The target is a DUF2867 domain-containing protein from Gallaecimonas xiamenensis, possibly a single domain of it. The site lies on its N-terminal stretch and on neighbouring strands and a loop. The binder is a nanobody, and both chains are numbered sequentially, not by an antibody scheme.

Target sequence: MIVSHSLPEQALLRPYAQSGAYTDCYLMTLPGPVHLAHFVEAFYSSSVFKFERTLLGLALGKKASDQDAAALGRSQVSQFSAWQVEERTDTQLLLRFGDTRSWFMVETAADTSRLYFGSAVLPRKVDVEGKGVFSAGFHLLSGFHHRYSQALLRSALKRLPKVQNA

Starting nanobody: QVQLVQSGGGLVQAGGSLRLSCAASVRLSSIDLMGWYRQAPGKQRELVADIFSDGTIFYADSGKGRFTISRDNAKNTVYLQMNRLKPEDTAVYYCHAEYDDGRPQEAWGQGTQVTVSS

Computed backbone of the complex, before any changes:
């Protein structure tokens, strides 16, 4: 089950929410222990994301492989395709791509684990009260982004067993 | 905004049991997930257990096998039954809820002290 969730207090994405950026957060609960490295690898080697990787390779020359996704998961690289690692802890990863951010967090436990995924989009400008100002089309793209985020997460969940058993 | 009112807790000897209760100001069907965190002095707040609206339950390792989360939809209440309590279970226990009223929101209970003496 994937639910929309408030950003946890410790989330690396939280400063962006406080500065007026758009943010979201999704929580999943899965059987067994799941660690950040495997979650990140499964996400970026999933079938839904592989389609995006192909488009980025063709359009921007920013290619990535499943081995690159594995290296990102293991904290061995500071860049993956067009994303740069902004910050990483044992349980969290924050990536930057232009005005967007991607964020991962895990709470690992023996019987079940909690997996978080979230995004940020920086506003084009900030008003006098510190609130982000977004275009009218932003709301339509946000609806697509919500559905796409859930598709990515479902695809990552299907990929996880292969990544954990490799 | 959802209000959460906690009851239960107190002082108990090691090996004893306590039941925590948390009543919500709305029907539990309006809440995506609900459960408990705890915070011992000088430590970060940690999740203990929660229950999703579909009945899926998560238990953290610290209370696994000793703690049971349950709910009573008629009373809009979630319970944490804590058995075989240990001194390391001593903490302030907070009820927590996540709900969506157009965007994700959270609510916290007032906190209940649990003290387990050896």
């Amino acid at each position: 089950m994937i639910v929309s969730h408030s950003l946890p207090e410790q989330a690396l994405l939280r400063p962006y929410a406080q500065s007026g950026a758009y943010t979201d957060c999704y929580l999943m609960t899965l059987p067994g222990p799941v660690h950040l490295a495997h979650f990140v690898e499964a996400f970026y080697s999933s079938s839904v994301f592989k389609f995006e990787r192909t488009l980025l390779g063709l359009a921007l020359g920013k290619k990535a492989s499943d081995q690159d996704a594995a290296a990102l998961g293991r904290s061995q690289v500071s860049q993956f395709s067009a994303w740069q690692v902004e910050e990483r802890t044992d349980t969290q990863l924050l990536l930057r791509f232009g005005d967007t951010r991607s964020w991962f967090m895990v709470e690992t436990a023996a019987d079940t684990s909690r997996l978080y995924f979230g995004s940020a989009v920086l506003p084009r400008k900030v008003d006098v009260e510190g609130k982000g100002v977004f275009s009218a089309g932003f709301h339509l793209l946000s609806g697509f982004h919500h559905r796409y985020s859930q598709a990515l997460l479902r695809s990552a969940l299907k990929r996880l067993p292969k990544v954990q058993n490799a | 905004q959802v209000q959460l009112v906690q009851s239960g807790g107190g002082l108990v000897q090691a090996g004893g049991s306590l039941r925590l209760s948390c009543a919500a100001s709305v029907r539990l069907s309006s809440i995506d997930l609900m459960g408990w965190y705890r915070q011992a002095p000088g430590k970060q707040r940690e999740l203990v257990a929660d229950i999703f609206s579909d009945g899926t339950i998560f238990y953290a390792d610290s209370g696994k096998g000793r703690f049971t989360i349950s709910r009573d939809n008629a009373k809009n209440t979630v319970y944490l039954q804590m058995n075989r309590l240990k001194p390391e279970d001593t903490a302030v226990y907070y009820c927590h809820a996540e709900y969506d009223d157009g965007r994700p929101q959270e609510a916290w209970g007032q906190g209940t002290q649990v003290t387990v003496s050896s």

Initially, the nanobody's CDR2 and adjacent framework cover target Met1, Val3, Leu27, Thr29 and Ala109 to Arg114, while CDR3 meets target Ser4 to Ser6. Each variant mutates the best nanobody so far, called the reference, and is compared with it. All structures and outcomes are computed, not measured.

## Variant 1: F58L

F58L is predicted to bind far worse. In the reference, Phe58 of CDR2 rests against target Ala109, Thr112, Ser113 and Arg114, whereas the variant cannot be placed reliably. Leucine is also hydrophobic, but probably cannot cover this strand as a flat ring does.

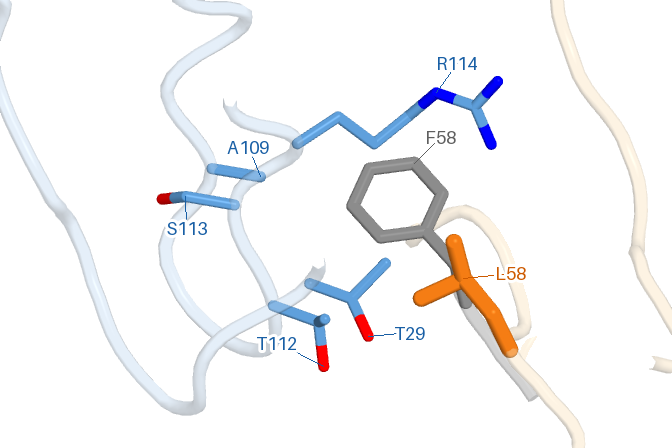
F58L near target Ala109, Thr112 and Arg114, with the old side chain gray, the new one orange and target residues blue. Only one of the repeated predictions is pictured each time, with dashes for its possible hydrogen bonds; the description keeps to bonds found in a majority of the models.

## Variant 2: D50Q and E106T

With D50Q and E106T, predicted affinity decreases sharply. Binder Asp50 forms a salt bridge with target Arg114, and binder Glu106 touches target Ser6. Losing the charge pair is a plausible cause, but the variant has no dependable pose and the mutations are not separated.

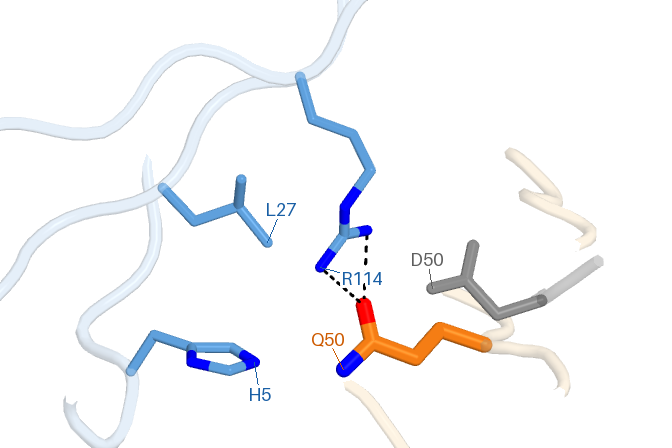
D50Q beside target His5, Leu27 and Arg114.

## Variant 3: F52Y and D54P

F52Y with D54P is far less likely to bind, by the model. In CDR2, Phe52 contacts target Met1, Val3, Leu27 and Thr29, and Asp54 lies against the same methionine. A hydroxyl may suit this largely nonpolar patch poorly, or proline may distort the loop; the new contacts are uncertain.

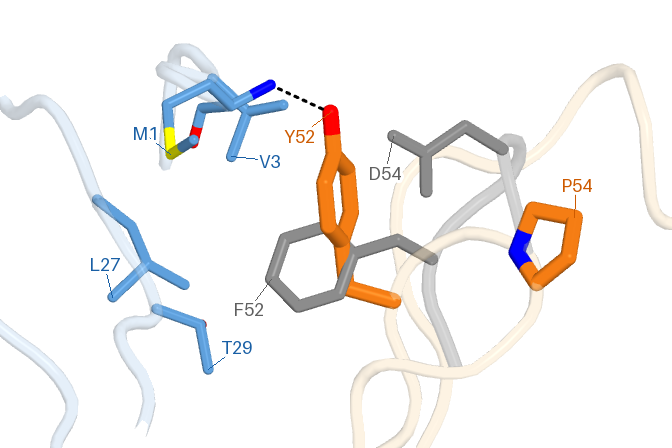
F52Y and D54P near target Met1, Val3, Leu27 and Thr29.

## Variant 4: E98H and E106Q

E98H and E106Q together decrease predicted affinity. Binder Glu98 lies against target His5 and hydrogen-bonds to the backbone and side chain of target Ser6, which binder Glu106 also touches. Histidine may fail to reproduce these bonds, although no trustworthy pose shows which mutation matters.

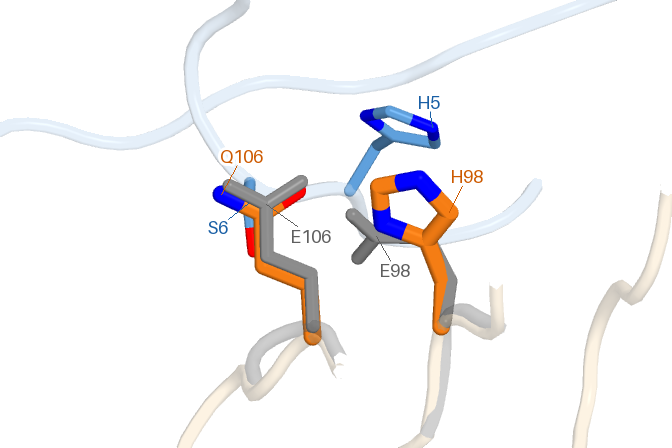
E98H and E106Q, overlaid on the reference pose, near target His5 and Ser6.

## Variant 5: D54L and P104N

The variant carrying D54L and P104N is predicted to bind much worse. Binder Asp54 touches target Met1, and Pro104 of CDR3 sits against target Ser4 and His5. Their replacements cannot be located confidently. Losing proline's compact, rigid ring could loosen CDR3, though D54L may contribute.

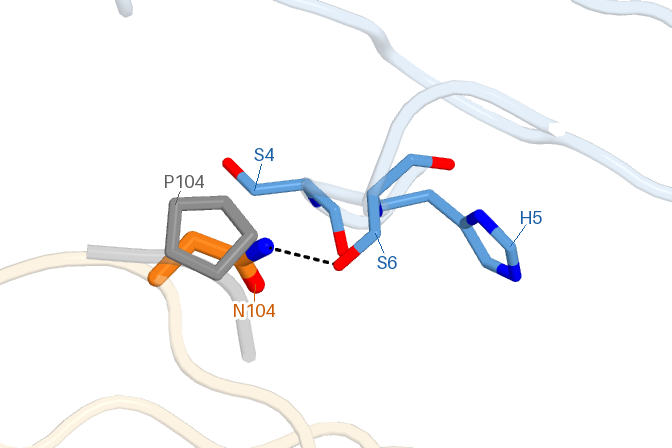
P104N beside target Ser4, His5 and Ser6.

## Variant 6: F52L

F52L increases predicted affinity and is carried forward. Of the target residues that binder Phe52 touches (Met1, Val3, Leu27 and Thr29), leucine retains only Val3. However, binder Asp32 now reaches target Val3, and binder Thr56 reaches target Thr29. The smaller nonpolar side chain may let its neighbours settle closer.

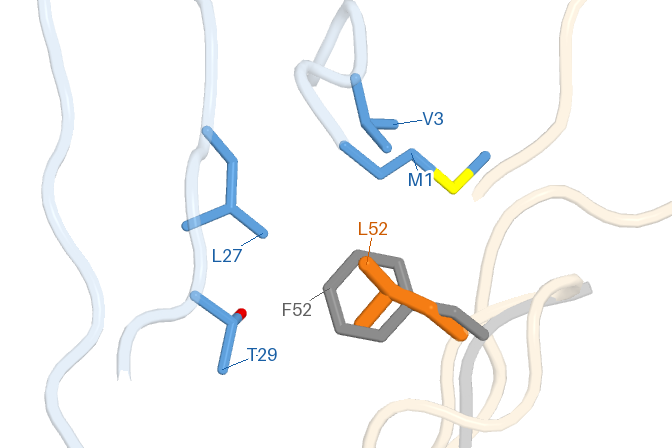
F52L near target Met1, Val3, Leu27 and Thr29.

## Variant 7: D54F and E106H

Adding D54F and E106H makes binding far less likely, by the model. The reference places Asp54 against target Met1 and Glu106 against target Ser6, while the variant finds no convincing pose. Both mutations exchange an acid for a ring, but these modest contacts do not explain so large a loss.

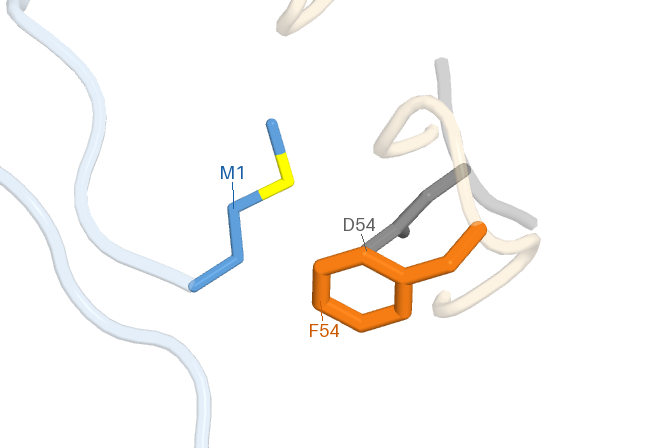
D54F beside target Met1.

## Variant 8: S53R and Y59L

S53R with Y59L is predicted to bind better, and both mutations enter the reference. Binder residue 53 only grazes target Met1, before and after. Binder Tyr59 brushes target Ala109 and Thr112, whereas Leu59 makes a backbone hydrogen bond to that threonine. This suggests a small main-chain adjustment, though neither mutation can be credited alone.

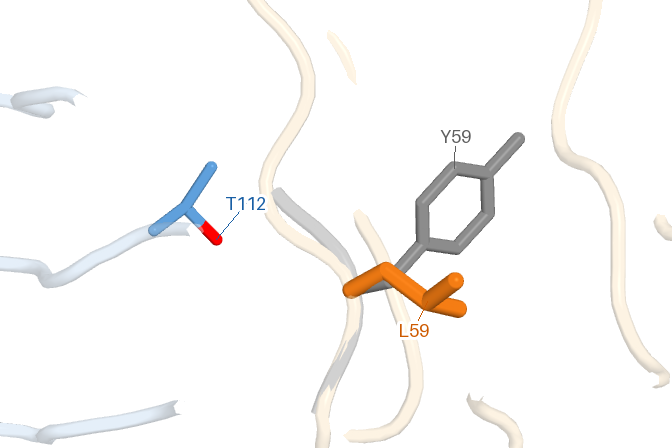
Y59L beside target Thr112.

## Variant 9: D50N and I57E

Predicted affinity falls steeply with D50N and I57E. Binder Asp50 pairs with target Arg114, while binder Ile57 hardly reaches target Thr29 and Thr112. No reliable complex emerges. As with D50Q, an amide replaces the acid, suggesting that its charge matters, although both cases include another mutation.

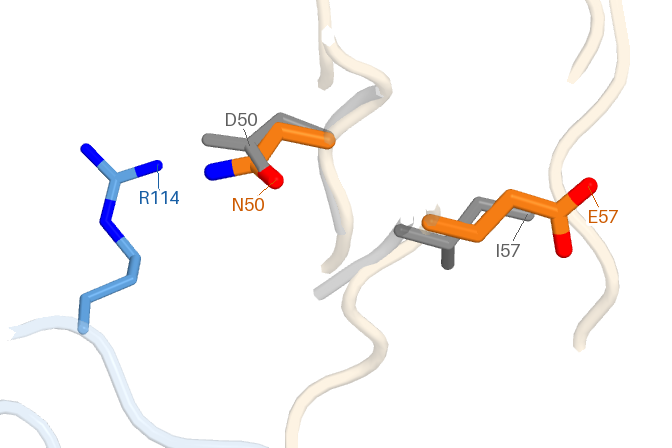
D50N and I57E, overlaid on the reference pose, near target Arg114.

## Variant 10: D32N and L33E

D32N with L33E is more likely to bind, by the model, and becomes the reference. In CDR1, Leu33 only skims target His5, Leu27 and Arg114, whereas Glu33 hydrogen-bonds to that histidine and forms a salt bridge with the arginine. Binder Asn32 loses the aspartate's contact with target Val3.

Elsewhere, binder Arg45 and Glu106 gain salt bridges with target Glu9 and Arg14, respectively, and binder Ile57 gains a backbone hydrogen bond to target Thr112. Binder Asp54 and Lys64 lose their packing against target Met1 and Asp111. A carboxylate plausibly suits the polar surroundings of position 33 better than leucine, but its effect is not isolated.

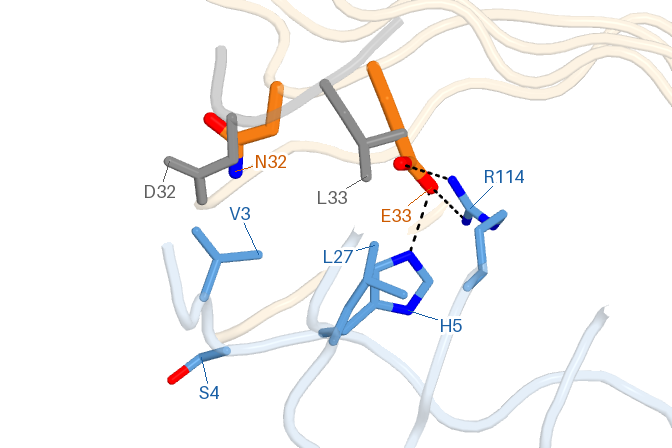
L33E and D32N near target Val3, His5, Leu27 and Arg114.

## Variant 11: L52N and F58L

L52N with F58L is predicted to bind far worse. Binder Leu52 now only brushes target Thr29 and Arg114, whereas binder Phe58 covers target Glu107, Ala109, Thr112 and Arg114. The new pose is unresolved. Since F58L is damaging alone in the starting design, losing the ring probably suffices.

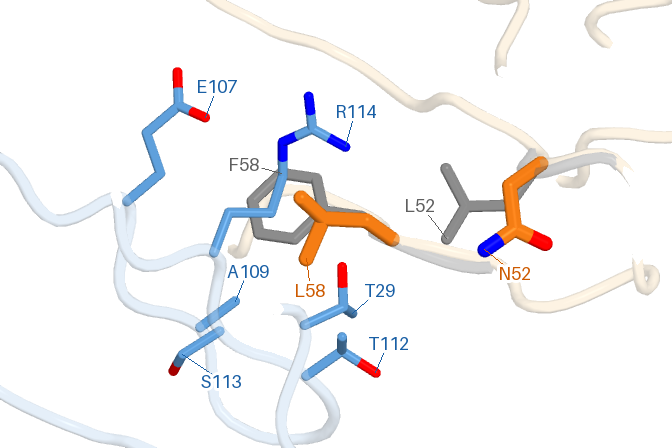
F58L and L52N, overlaid on the reference pose, near target Thr29, Glu107, Thr112 and Arg114.

## Variant 12: F58I and P104R

Combining F58I and P104R greatly decreases predicted affinity. The mutations remove the ring covering the target strands around Arg114 and the proline lying along target Ser4 to Ser6, leaving no credible pose. Isoleucine may share leucine's shortcoming, and a long, charged arginine may fit the proline's place poorly.

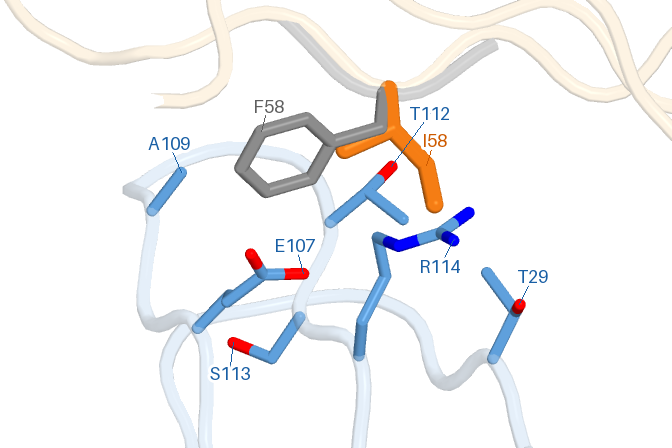
F58I, overlaid on the reference pose, near target Glu107, Ala109, Thr112 and Arg114.

## Variant 13: D54W and E106I

D54W and E106I leave predicted affinity about unchanged and are not retained. Binder Trp54 lies against target Met1 and Val3, where aspartate scarcely touches the methionine. Binder Ile106 gives up the salt bridge with target Arg14 and merely grazes target Ser6. The gain and loss may cancel, or both may be minor.

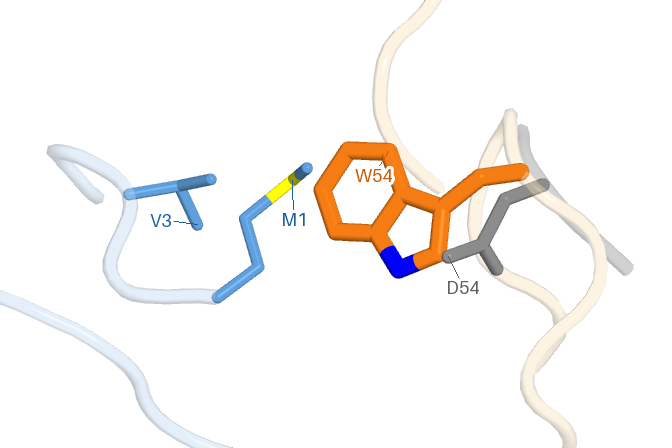
D54W beside target Met1 and Val3.

## Variant 14: E98D

E98D is predicted to bind about as well as the reference, which stays. The shorter acid preserves the contact with target His5 and the hydrogen bonds to target Ser6, probably explaining the tolerance. Binder Asn32 and Arg53 gain contacts near the target's N-terminus, while binder Ile57, Phe58 and Pro104 lose those with target Thr112, Glu107 and Ser4, respectively.

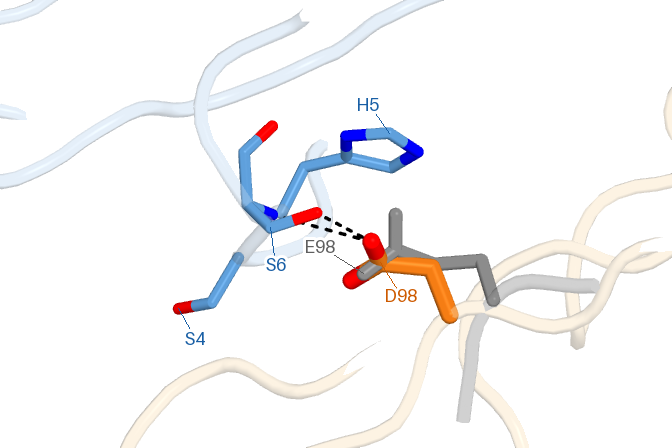
E98D near target Ser4, His5 and Ser6.

## Variant 15: P104F

P104F makes the nanobody far less likely to bind, by the model. Binder Pro104 lies along target Ser4, His5 and Ser6, but phenylalanine retains only the first of these. The larger residue thus touches less of this stretch, suggesting that proline's shape or backbone constraint matters more than hydrophobic bulk.

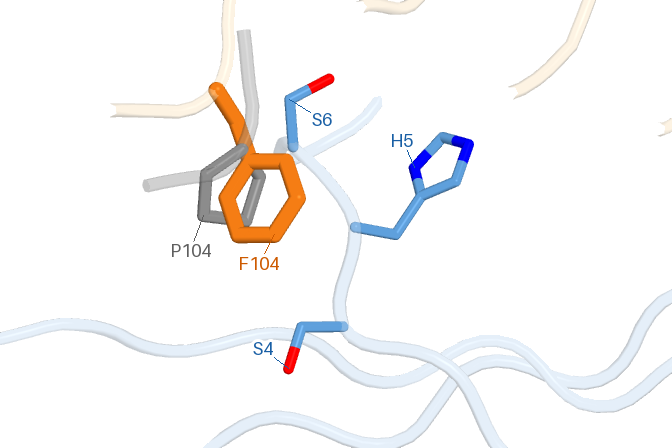
P104F near target Ser4, His5 and Ser6.

## What the predictions favor

The best design is variant 10, carrying D32N, L33E, F52L, S53R and Y59L. It is predicted to bind far better than the start, with moderate confidence in the modelled interface.

Final nanobody: QVQLVQSGGGLVQAGGSLRLSCAASVRLSSINEMGWYRQAPGKQRELVADILRDGTIFLADSGKGRFTISRDNAKNTVYLQMNRLKPEDTAVYYCHAEYDDGRPQEAWGQGTQVTVSS

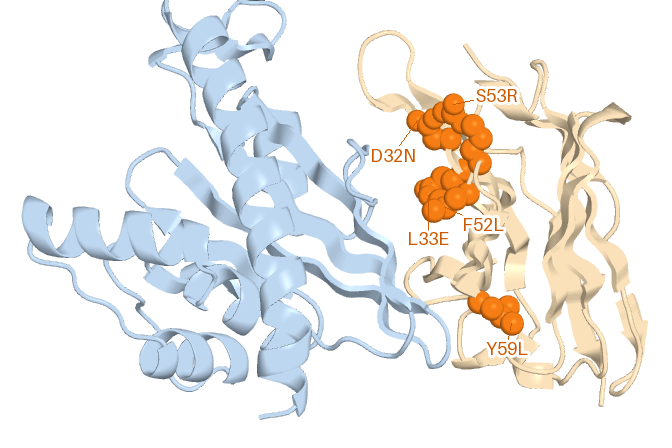
The final complex, with the target pale blue, the binder pale orange and side chains that differ from the start as orange spheres.

The predictions favor acids at binder positions 33 and 50 facing target Arg114, with an aromatic ring at 58 covering the strands. Along target Ser4 to Ser6, they favor proline at binder position 104 and either glutamate or aspartate at 98. At binder position 52, leucine is preferred to phenylalanine. Framework Leu47 and Asp61 add support, as do salt bridges from binder Arg45, Lys64 and Glu106 to target Glu9, Asp111 and Arg14, though none is tested alone.

The clearest mutations to avoid are leucine at 58 and phenylalanine at 104. Removing the acid at 50 or 98 also appears unfavorable, on the weaker evidence of paired mutations.